Researcher: The target is thioredoxin 1 from Erysipelotrichaceae: MLKNENFKEVLENEEFCLVLVSGDGCANCTTMTPIVNQMRDKFDELSVYVVDINQSNHKITEFYEIEVVPTILLLHRGHVISKVTGYQPEEILEIYIDCKIGEYKQRKVYAN

The starting nanobody, numbered sequentially along its chain, is: EVQLVESGGGLVQAGGSLRLSCVASGIIARLNFLAWYRQPPGNERDWVATIFRELVVYADSVKGRFTVSRDNAKNTLYLQMNSLEPEDTATYYCWDLDNEIWGQGTLVTVSS

Computed backbone of the complex, before any changes:
Amino acid sequence: MLKNENFKEVLENEEFCLVLVSGDGCANCTTMTPIVNQMRDKFDELSVYVVDINQSNHKITEFYEIEVVPTILLLHRGHVISKVTGYQPEEILEIYIDCKIGEYKQRKVYAN
Amino acid sequence: EVQLVESGGGLVQAGGSLRLSCVASGIIARLNFLAWYRQPPGNERDWVATIFRELVVYADSVKGRFTVSRDNAKNTLYLQMNSLEPEDTATYYCWDLDNEIWGQGTLVTVSS
Repeated sequence: MLKNENFKEVLENEEFCLVLVSGDGCANCTTMTPIVNQMRDKFDELSVYVVDINQSNHKITEFYEIEVVPTILLLHRGHVISKVTGYQPEEILEIYIDCKIGEYKQRKVYAN
Repeated sequence: EVQLVESGGGLVQAGGSLRLSCVASGIIARLNFLAWYRQPPGNERDWVATIFRELVVYADSVKGRFTVSRDNAKNTLYLQMNSLEPEDTATYYCWDLDNEIWGQGTLVTVSS
């Protein structure tokens, strides 16, 4: 879905986006993938992508400076608003995303 | 800069109890999302528990035996470990999700 040549354009057109950076031989990544994909169903304004480091997606990880898998990026129109490294359960991740989106929206309201 | 310092580890016999502490220092961390992880010898770090406000979620392997609490006035997170088993042997780490900051860890050894 996301590729080296198009990820900036794709992500810039998403209001909020959750990106999981995953890799082969990563037990925590295997456990995280279904959890992250379920966030699509919990947030109407949230798009979800999974990037597999073992495919030709190295420009994405270089651009966002990702060194460890699993890593979850929460983006607003391509800009990182938070980063989570390591496994977290579904309940915590859901609350975390809700909190971070809410904080971001409040920050924008006050800055205007 | 936030620093996390774990303490309270040691040698304990199976069935015993220990209480771990994690003290945050430096710039006031709001302690919004804090977690305990553990790394058994020769293995990757495993998630133990995460706390957000009054909500605590535990890994299945520790549920009912471990309890997380915190004292916001002291910037301290606690992990009460009861009914310890040899498989609980690990270095225990405190983790701040927002800042991606790990403590140096505290070793817990549970002998049979």

Every structure and binding effect discussed here is computed, not measured.

The first step is L97W, where the binder's Leu97 in CDR3 rests against target Gln88. What happens?

Modeller: The modelled interface deteriorates sharply, and no reliable binding pose emerges. The larger ring may lack room in these surroundings.

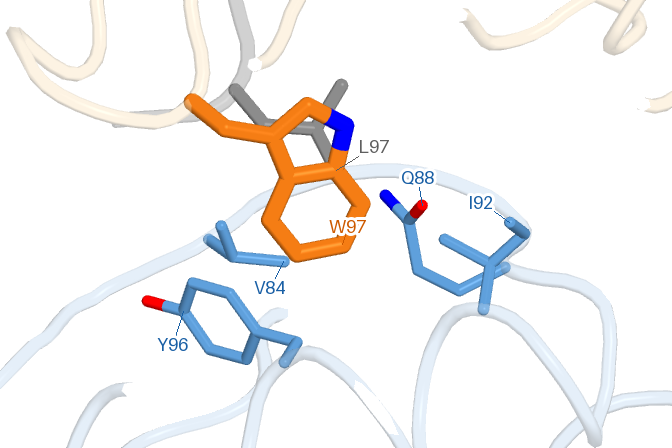
L97W near target Gln88 and Tyr96, with the old side chain gray, the new one orange and target residues blue. The close-ups each come from a single predicted structure, whose polar contacts are dashed; some don't hold up in repeat predictions, and the text doesn't count them.

Researcher: What about T50P+E100R? Binder Thr50 hydrogen-bonds to target Gln88 and touches Ile92, while binder Glu100 forms a salt bridge with target Lys83.

Modeller: The pair is expected to reduce affinity greatly. The binder cannot be placed with confidence. Proline lacks threonine's hydroxyl, which may matter, but neither mutation is isolated.

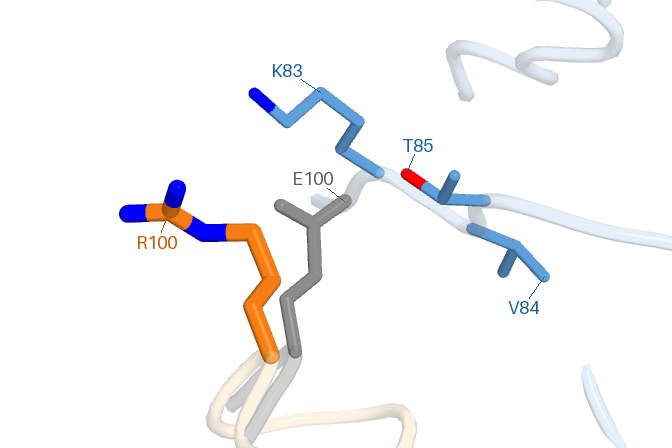
E100R near target Lys83 and Val84, with the variant overlaid on the earlier pose.

Researcher: F33W enlarges a CDR1 ring that lies against target Ile95, Tyr96 and Cys99. How does it fare?

Modeller: The modelled interface deteriorates. Trp33 keeps target Tyr96 and reaches Ile92 but loses Ile95 and Cys99, suggesting that it fits this helix less well.

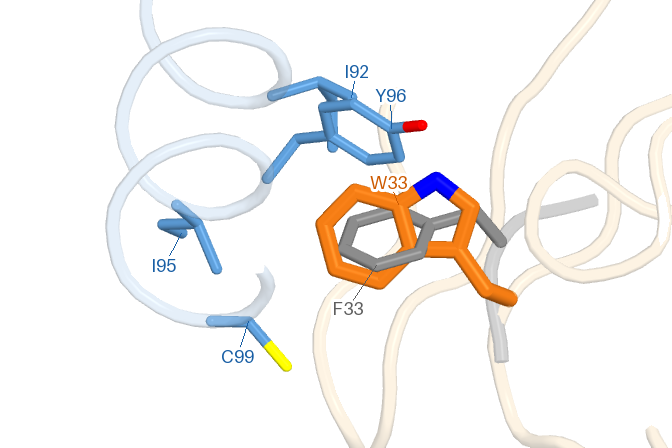
F33W beside target Ile92, Ile95, Tyr96 and Cys99.

Researcher: And T50H+V57Y? In CDR2, Thr50 bonds to target Gln88, and Val57 sits against target Pro89, Glu91 and Ile92.

Modeller: This is expected to reduce affinity severely, and it yields no dependable pose. Two rings replacing compact side chains could crowd the start of the target's helix.

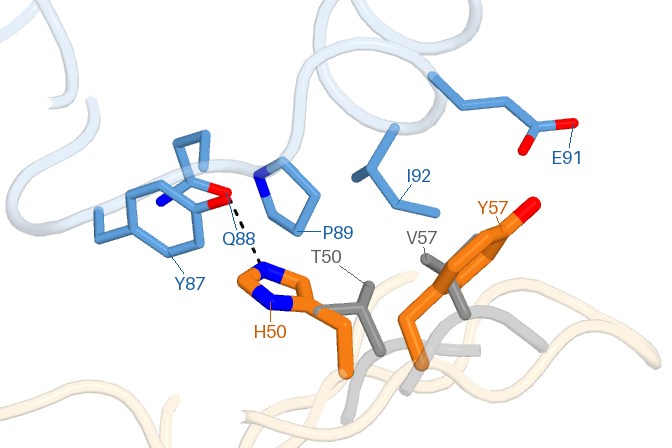
T50H+V57Y near target Gln88, Pro89, Glu91 and Ile92.

Researcher: D98N+E100D changes two CDR3 acids. Asp98 hydrogen-bonds to target Tyr96 and pairs with Lys100, and binder Glu100 pairs with target Lys83. What follows?

Modeller: The modelled interface deteriorates. Asn98 makes only a backbone hydrogen bond with target Lys100, and Asp100 has no lasting partner. Binder Thr50 also loses its bond to target Gln88, and packing against target Cys99 and Glu91 is lost. Neutralizing one acid and shortening the other probably costs both salt bridges.

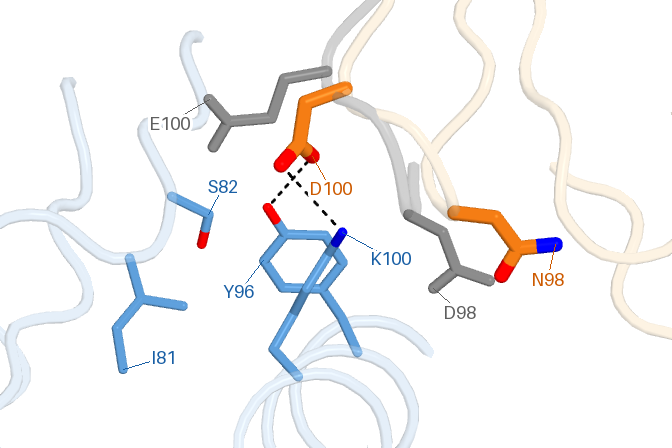
D98N+E100D near target Ser82, Tyr96 and Lys100, with the old binder overlaid on the new pose.

Researcher: Binder Ala35 only grazes target Gln88. What does A35S do?

Modeller: It is expected to reduce affinity greatly. Ser35 makes no stable contact, and target Gln88 loses its bond with binder Thr50 and its packing with Leu97. Binder Glu100 trades its salt bridge with target Lys83 for a bond to that residue's backbone. The added hydroxyl may disturb the arrangement around Gln88.

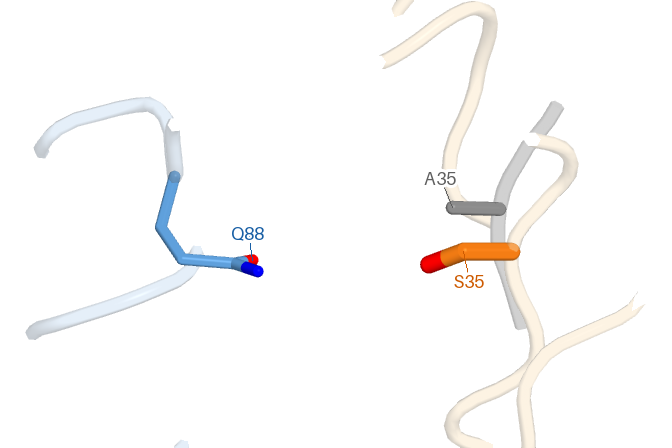
A35S beside target Gln88.

Researcher: In F52T+E100R, binder Phe52 starts against target Ile95, and binder Glu100 in its salt bridge with target Lys83. What is the result?

Modeller: The modelled interface improves greatly, making this the best design so far. Thr52 only brushes target Ile92, and Arg100 sits near the like-charged Lys83, so the local contacts do not explain the gain. It may come from the framework, where Glu44 now hydrogen-bonds to target Asn28 and the Ala27 backbone, and the backbone of binder Arg45 also bonds to Asn28. Neither mutation can take the credit alone.

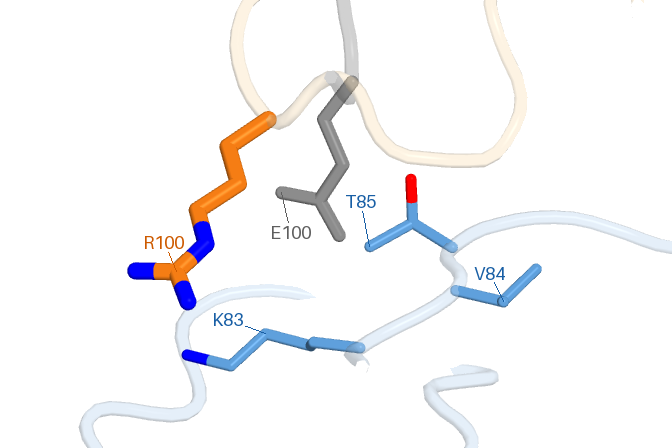
E100R beside target Lys83, Val84 and Thr85.

Researcher: With F52T+E100R carried forward, what of F33L+L55D? Binder Phe33 covers target Ile95, Tyr96 and Cys99, and binder Leu55 touches target Glu91.

Modeller: The modelled interface deteriorates badly, leaving no trustworthy pose. Losing the aromatic face could be responsible, as could placing an acid beside Glu91.

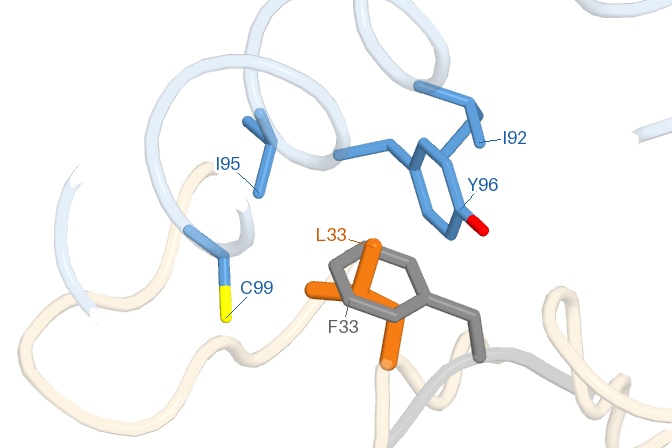
F33L near target Ile95, Tyr96 and Cys99.

Researcher: How about T50L+L97Y? Binder Thr50 bonds to target Gln88 and touches Ile92, while binder Leu97 meets target Gln88 and Tyr96.

Modeller: Together they are expected to reduce affinity sharply. No convincing pose is found. Leucine cannot supply the threonine's hydrogen bond, though tyrosine's bulk may also contribute.

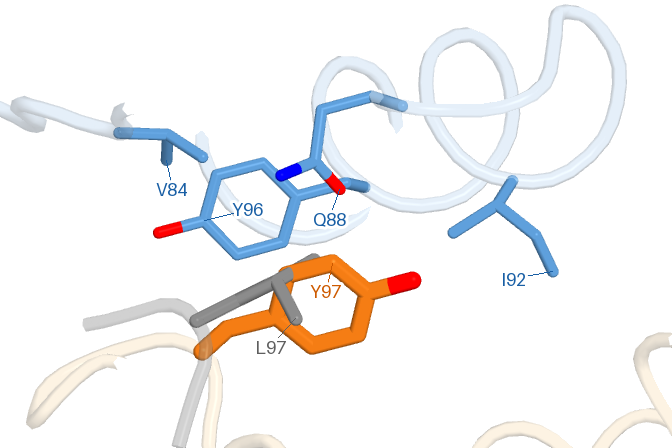
L97Y near target Val84, Gln88 and Tyr96.

Researcher: T50W+D98A replaces that same threonine along with binder Asp98, the partner of target Tyr96 and Lys100. What is predicted?

Modeller: A large deterioration of the modelled interface, with the binder's placement uncertain. Alanine cannot make the acid's polar bonds, and tryptophan may be too big beside target Gln88.

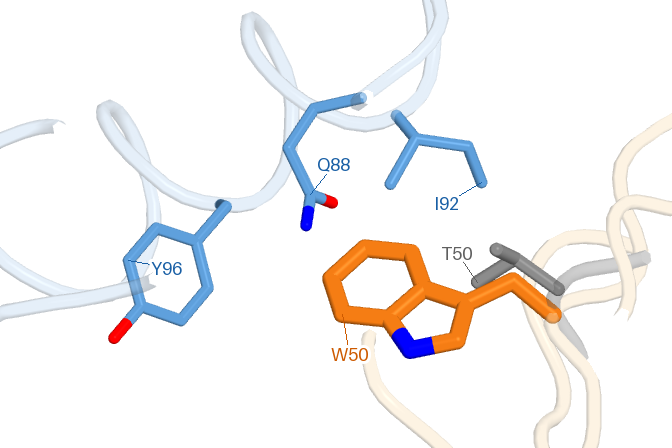
T50W near target Gln88, Ile92 and Tyr96.

Researcher: How does F33W behave in this background, where binder Phe33 still lies on target Ile95, Tyr96 and Cys99?

Modeller: It is expected to reduce affinity. Trp33 touches the same target residues, so the contacts do not reveal why.

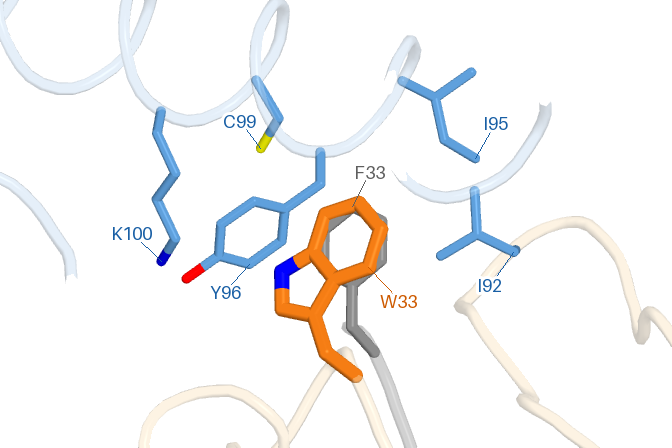
F33W beside target Ile95, Tyr96, Cys99 and Lys100.

Researcher: W95T+L97W alters two CDR3 residues. Trp95 grazes target Thr85, and Leu97 rests on target Gln88 and Tyr96. What happens?

Modeller: The modelled interface improves, and this becomes the best design so far. Trp97 keeps leucine's partners, adds target Val84 and hydrogen-bonds to the Thr85 backbone, while Thr95 has no steady contact. Binder Arg100 now engages target Val84 and the Lys83 backbone, and binder Phe33 reaches target Ile92.

An indole offers both a broad face and an NH donor, which suits an exposed strand. Since L97W alone fares poorly in the starting design, removing binder Trp95 may make room for it, although F52T+E100R is also present now.

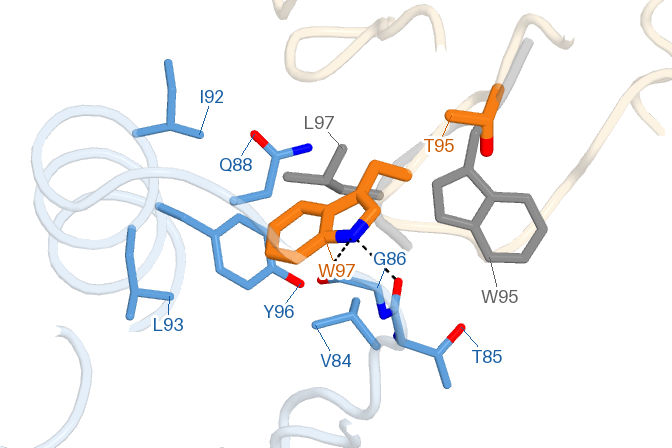
W95T+L97W near target Val84, Thr85, Gln88 and Tyr96.

Researcher: Keeping that pair, the next step is T52W. Binder Thr52 has only a glancing contact with target Ile92. What is the effect?

Modeller: It is expected to enhance affinity, giving a new best design so far. Trp52 lies against target Ile95, which binder Leu55 no longer touches. In the framework, Glu44 gains a bond to the backbone of target Asn28, and Asp46 also bonds to that residue. The large ring probably covers the helix's hydrophobic surface better than threonine can.

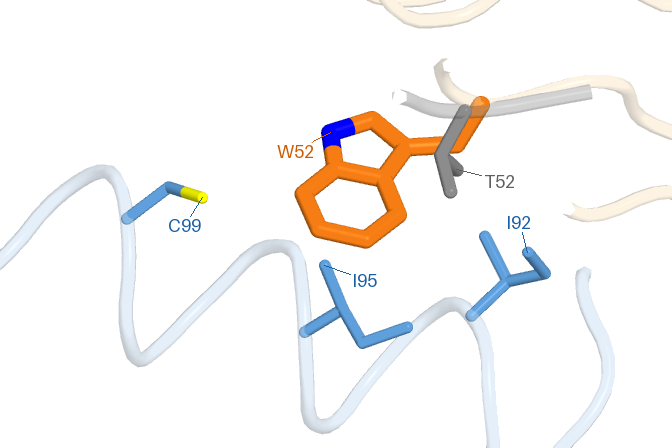
T52W beside target Ile92, Ile95 and Cys99.

Researcher: From there, W52F+W97L restores two starting residues. Binder Trp52 touches target Ile95, while binder Trp97 meets target Val84, Gln88 and Tyr96 and bonds to the Thr85 and Gly86 backbone. How does that compare?

Modeller: The modelled interface deteriorates. Phe52 touches target Ile95 and Cys99, but Leu97 keeps only Gln88. Binder Arg100 again sits near the charge of target Lys83, and the framework loses some of its hold on target Cys26 and Asn28. Losing the indole's backbone bonds is a plausible cause, though the mutations are not separated.

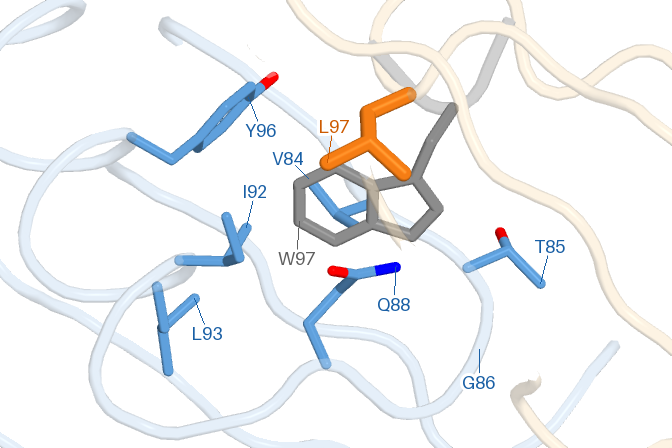
W97L near target Val84, Thr85, Gly86, Gln88 and Tyr96.

Researcher: And F33N+D98E? Binder Phe33 now covers target Ile92, Ile95 and Tyr96, and binder Asp98 holds target Tyr96 and Lys100.

Modeller: That combination is expected to reduce affinity greatly. There is no reliable pose to inspect. Asparagine is probably a poor match for the hydrophobic patch, and glutamate's extra length may misplace the charge.

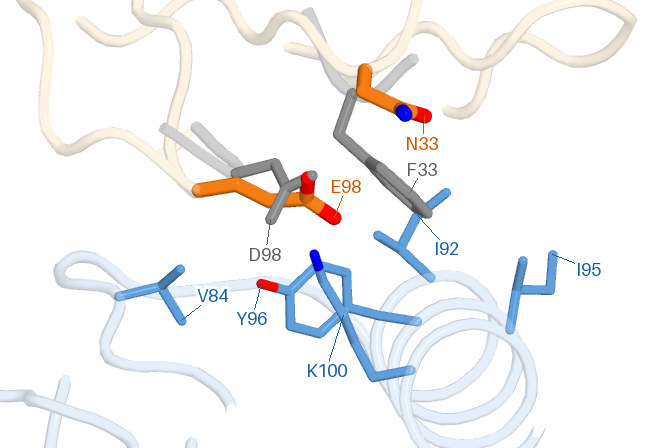
F33N+D98E near target Ile92, Ile95, Tyr96 and Lys100, with the variant overlaid on the earlier pose.

Researcher: F33Y+D98T changes the same two residues, with the same partners on the target's helix. What comes of it?

Modeller: The modelled interface deteriorates severely, and the binder finds no settled position. Threonine cannot form a salt bridge with target Lys100, which may be part of the cause.

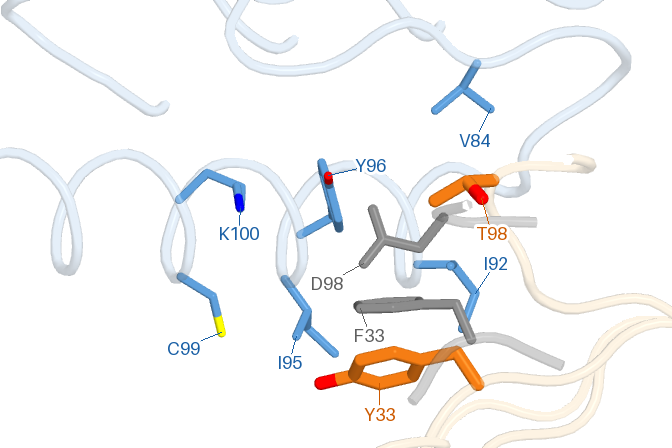
F33Y+D98T near target Ile92, Ile95, Tyr96 and Lys100.

Researcher: What about T50V alone? Binder Thr50 hydrogen-bonds to target Gln88 and nestles against both it and Ile92.

Modeller: This is expected to reduce affinity sharply, with no credible pose. Valine has nearly threonine's shape but carries a methyl in place of the hydroxyl, which points to the hydrogen bond as the important feature. That also fits the poor predictions for the pairs containing proline, histidine, leucine or tryptophan here.

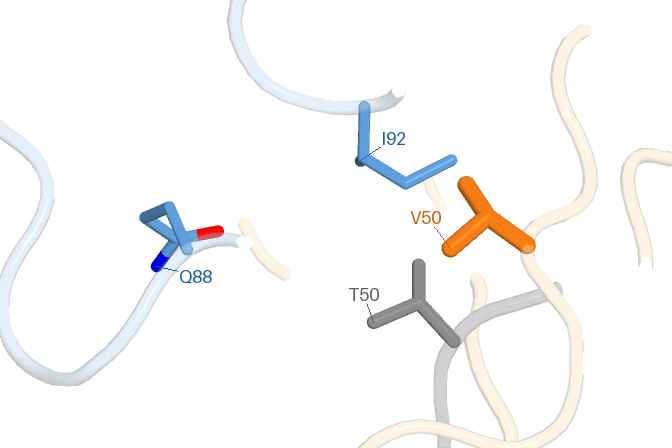
T50V beside target Gln88 and Ile92.

Researcher: And F33Y by itself, at the binder ring that touches target Ile92, Ile95 and Tyr96?

Modeller: Predicted affinity is essentially unchanged, so the best design so far keeps Phe33. Tyr33 retains only target Tyr96, suggesting that a ring of this size against that residue is enough. It also implicates D98T in the earlier F33Y+D98T result.

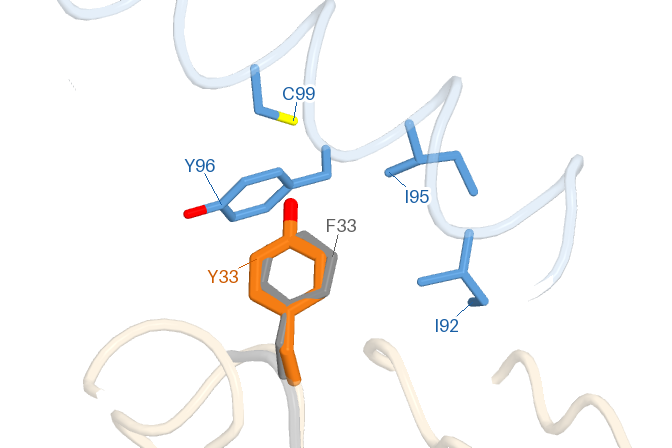
F33Y beside target Ile92, Ile95, Tyr96 and Cys99.

Researcher: How does T50V+D98E fare, given binder Thr50's bond to target Gln88 and binder Asp98's links to target Tyr96 and Lys100?

Modeller: The modelled interface deteriorates greatly, and no pose can be trusted. T50V alone does as much, so this says little about glutamate at binder position 98.

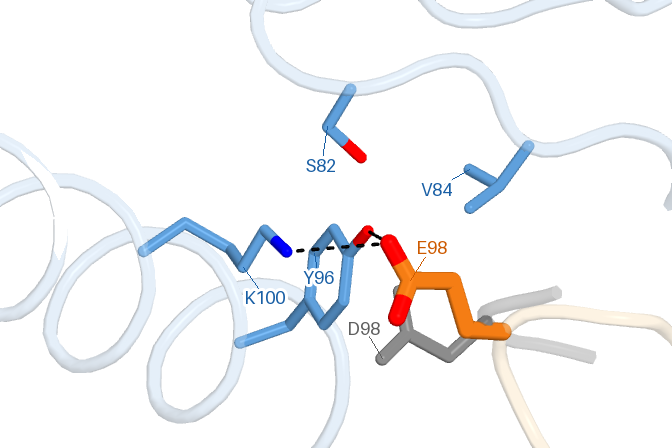
D98E near target Val84, Tyr96 and Lys100.

Researcher: Which design is best overall?

Modeller: The one carrying F52W+W95T+L97W+E100R. Its interface is confidently predicted, and the mutations together are expected to enhance affinity greatly over the start: EVQLVESGGGLVQAGGSLRLSCVASGIIARLNFLAWYRQPPGNERDWVATIWRELVVYADSVKGRFTVSRDNAKNTLYLQMNSLEPEDTATYYCTDWDNRIWGQGTLVTVSS

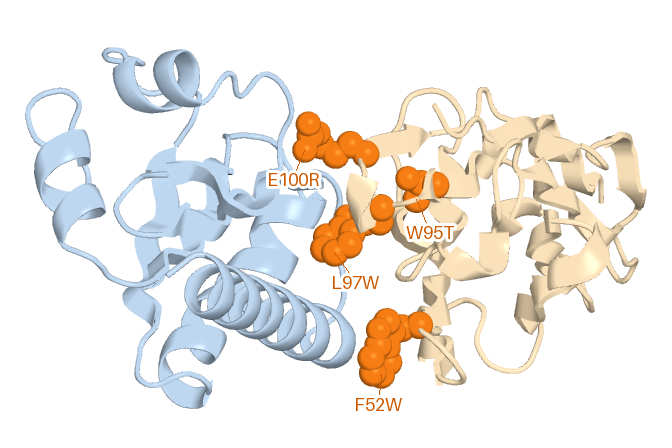
The whole final complex, with the target pale blue, the binder pale orange and side chains that differ from the start as orange spheres.

Researcher: What does this target want from a binder?

Modeller: The predictions favor hydrogen bonds to target Gln88, from binder Thr50 and Tyr37, with hydrophobic cover around them. On the target's helix, that means phenylalanine or tyrosine at binder position 33 against Tyr96, and tryptophan at 52 against Ile95. Binder Asp98 adds a short acid linking target Tyr96 and Lys100.

Along the target's strand, they favor tryptophan at binder position 97, together with the smaller threonine at 95, and accommodate an arginine at 100 that bonds to the backbone of target Lys83. The framework contributes too: Trp47 covers target Tyr87 and Pro89, while binder residues 44 to 46 offer polar partners to target Asn28.

They disfavor replacing binder Thr50, or putting serine at 35 or tryptophan at 33. Every change to Asp98 also fares worse in the models, though each comes paired with another mutation. Added bulk needs judging alongside its neighbours, since Trp97 is disfavored in the starting design yet belongs to the best predicted interface.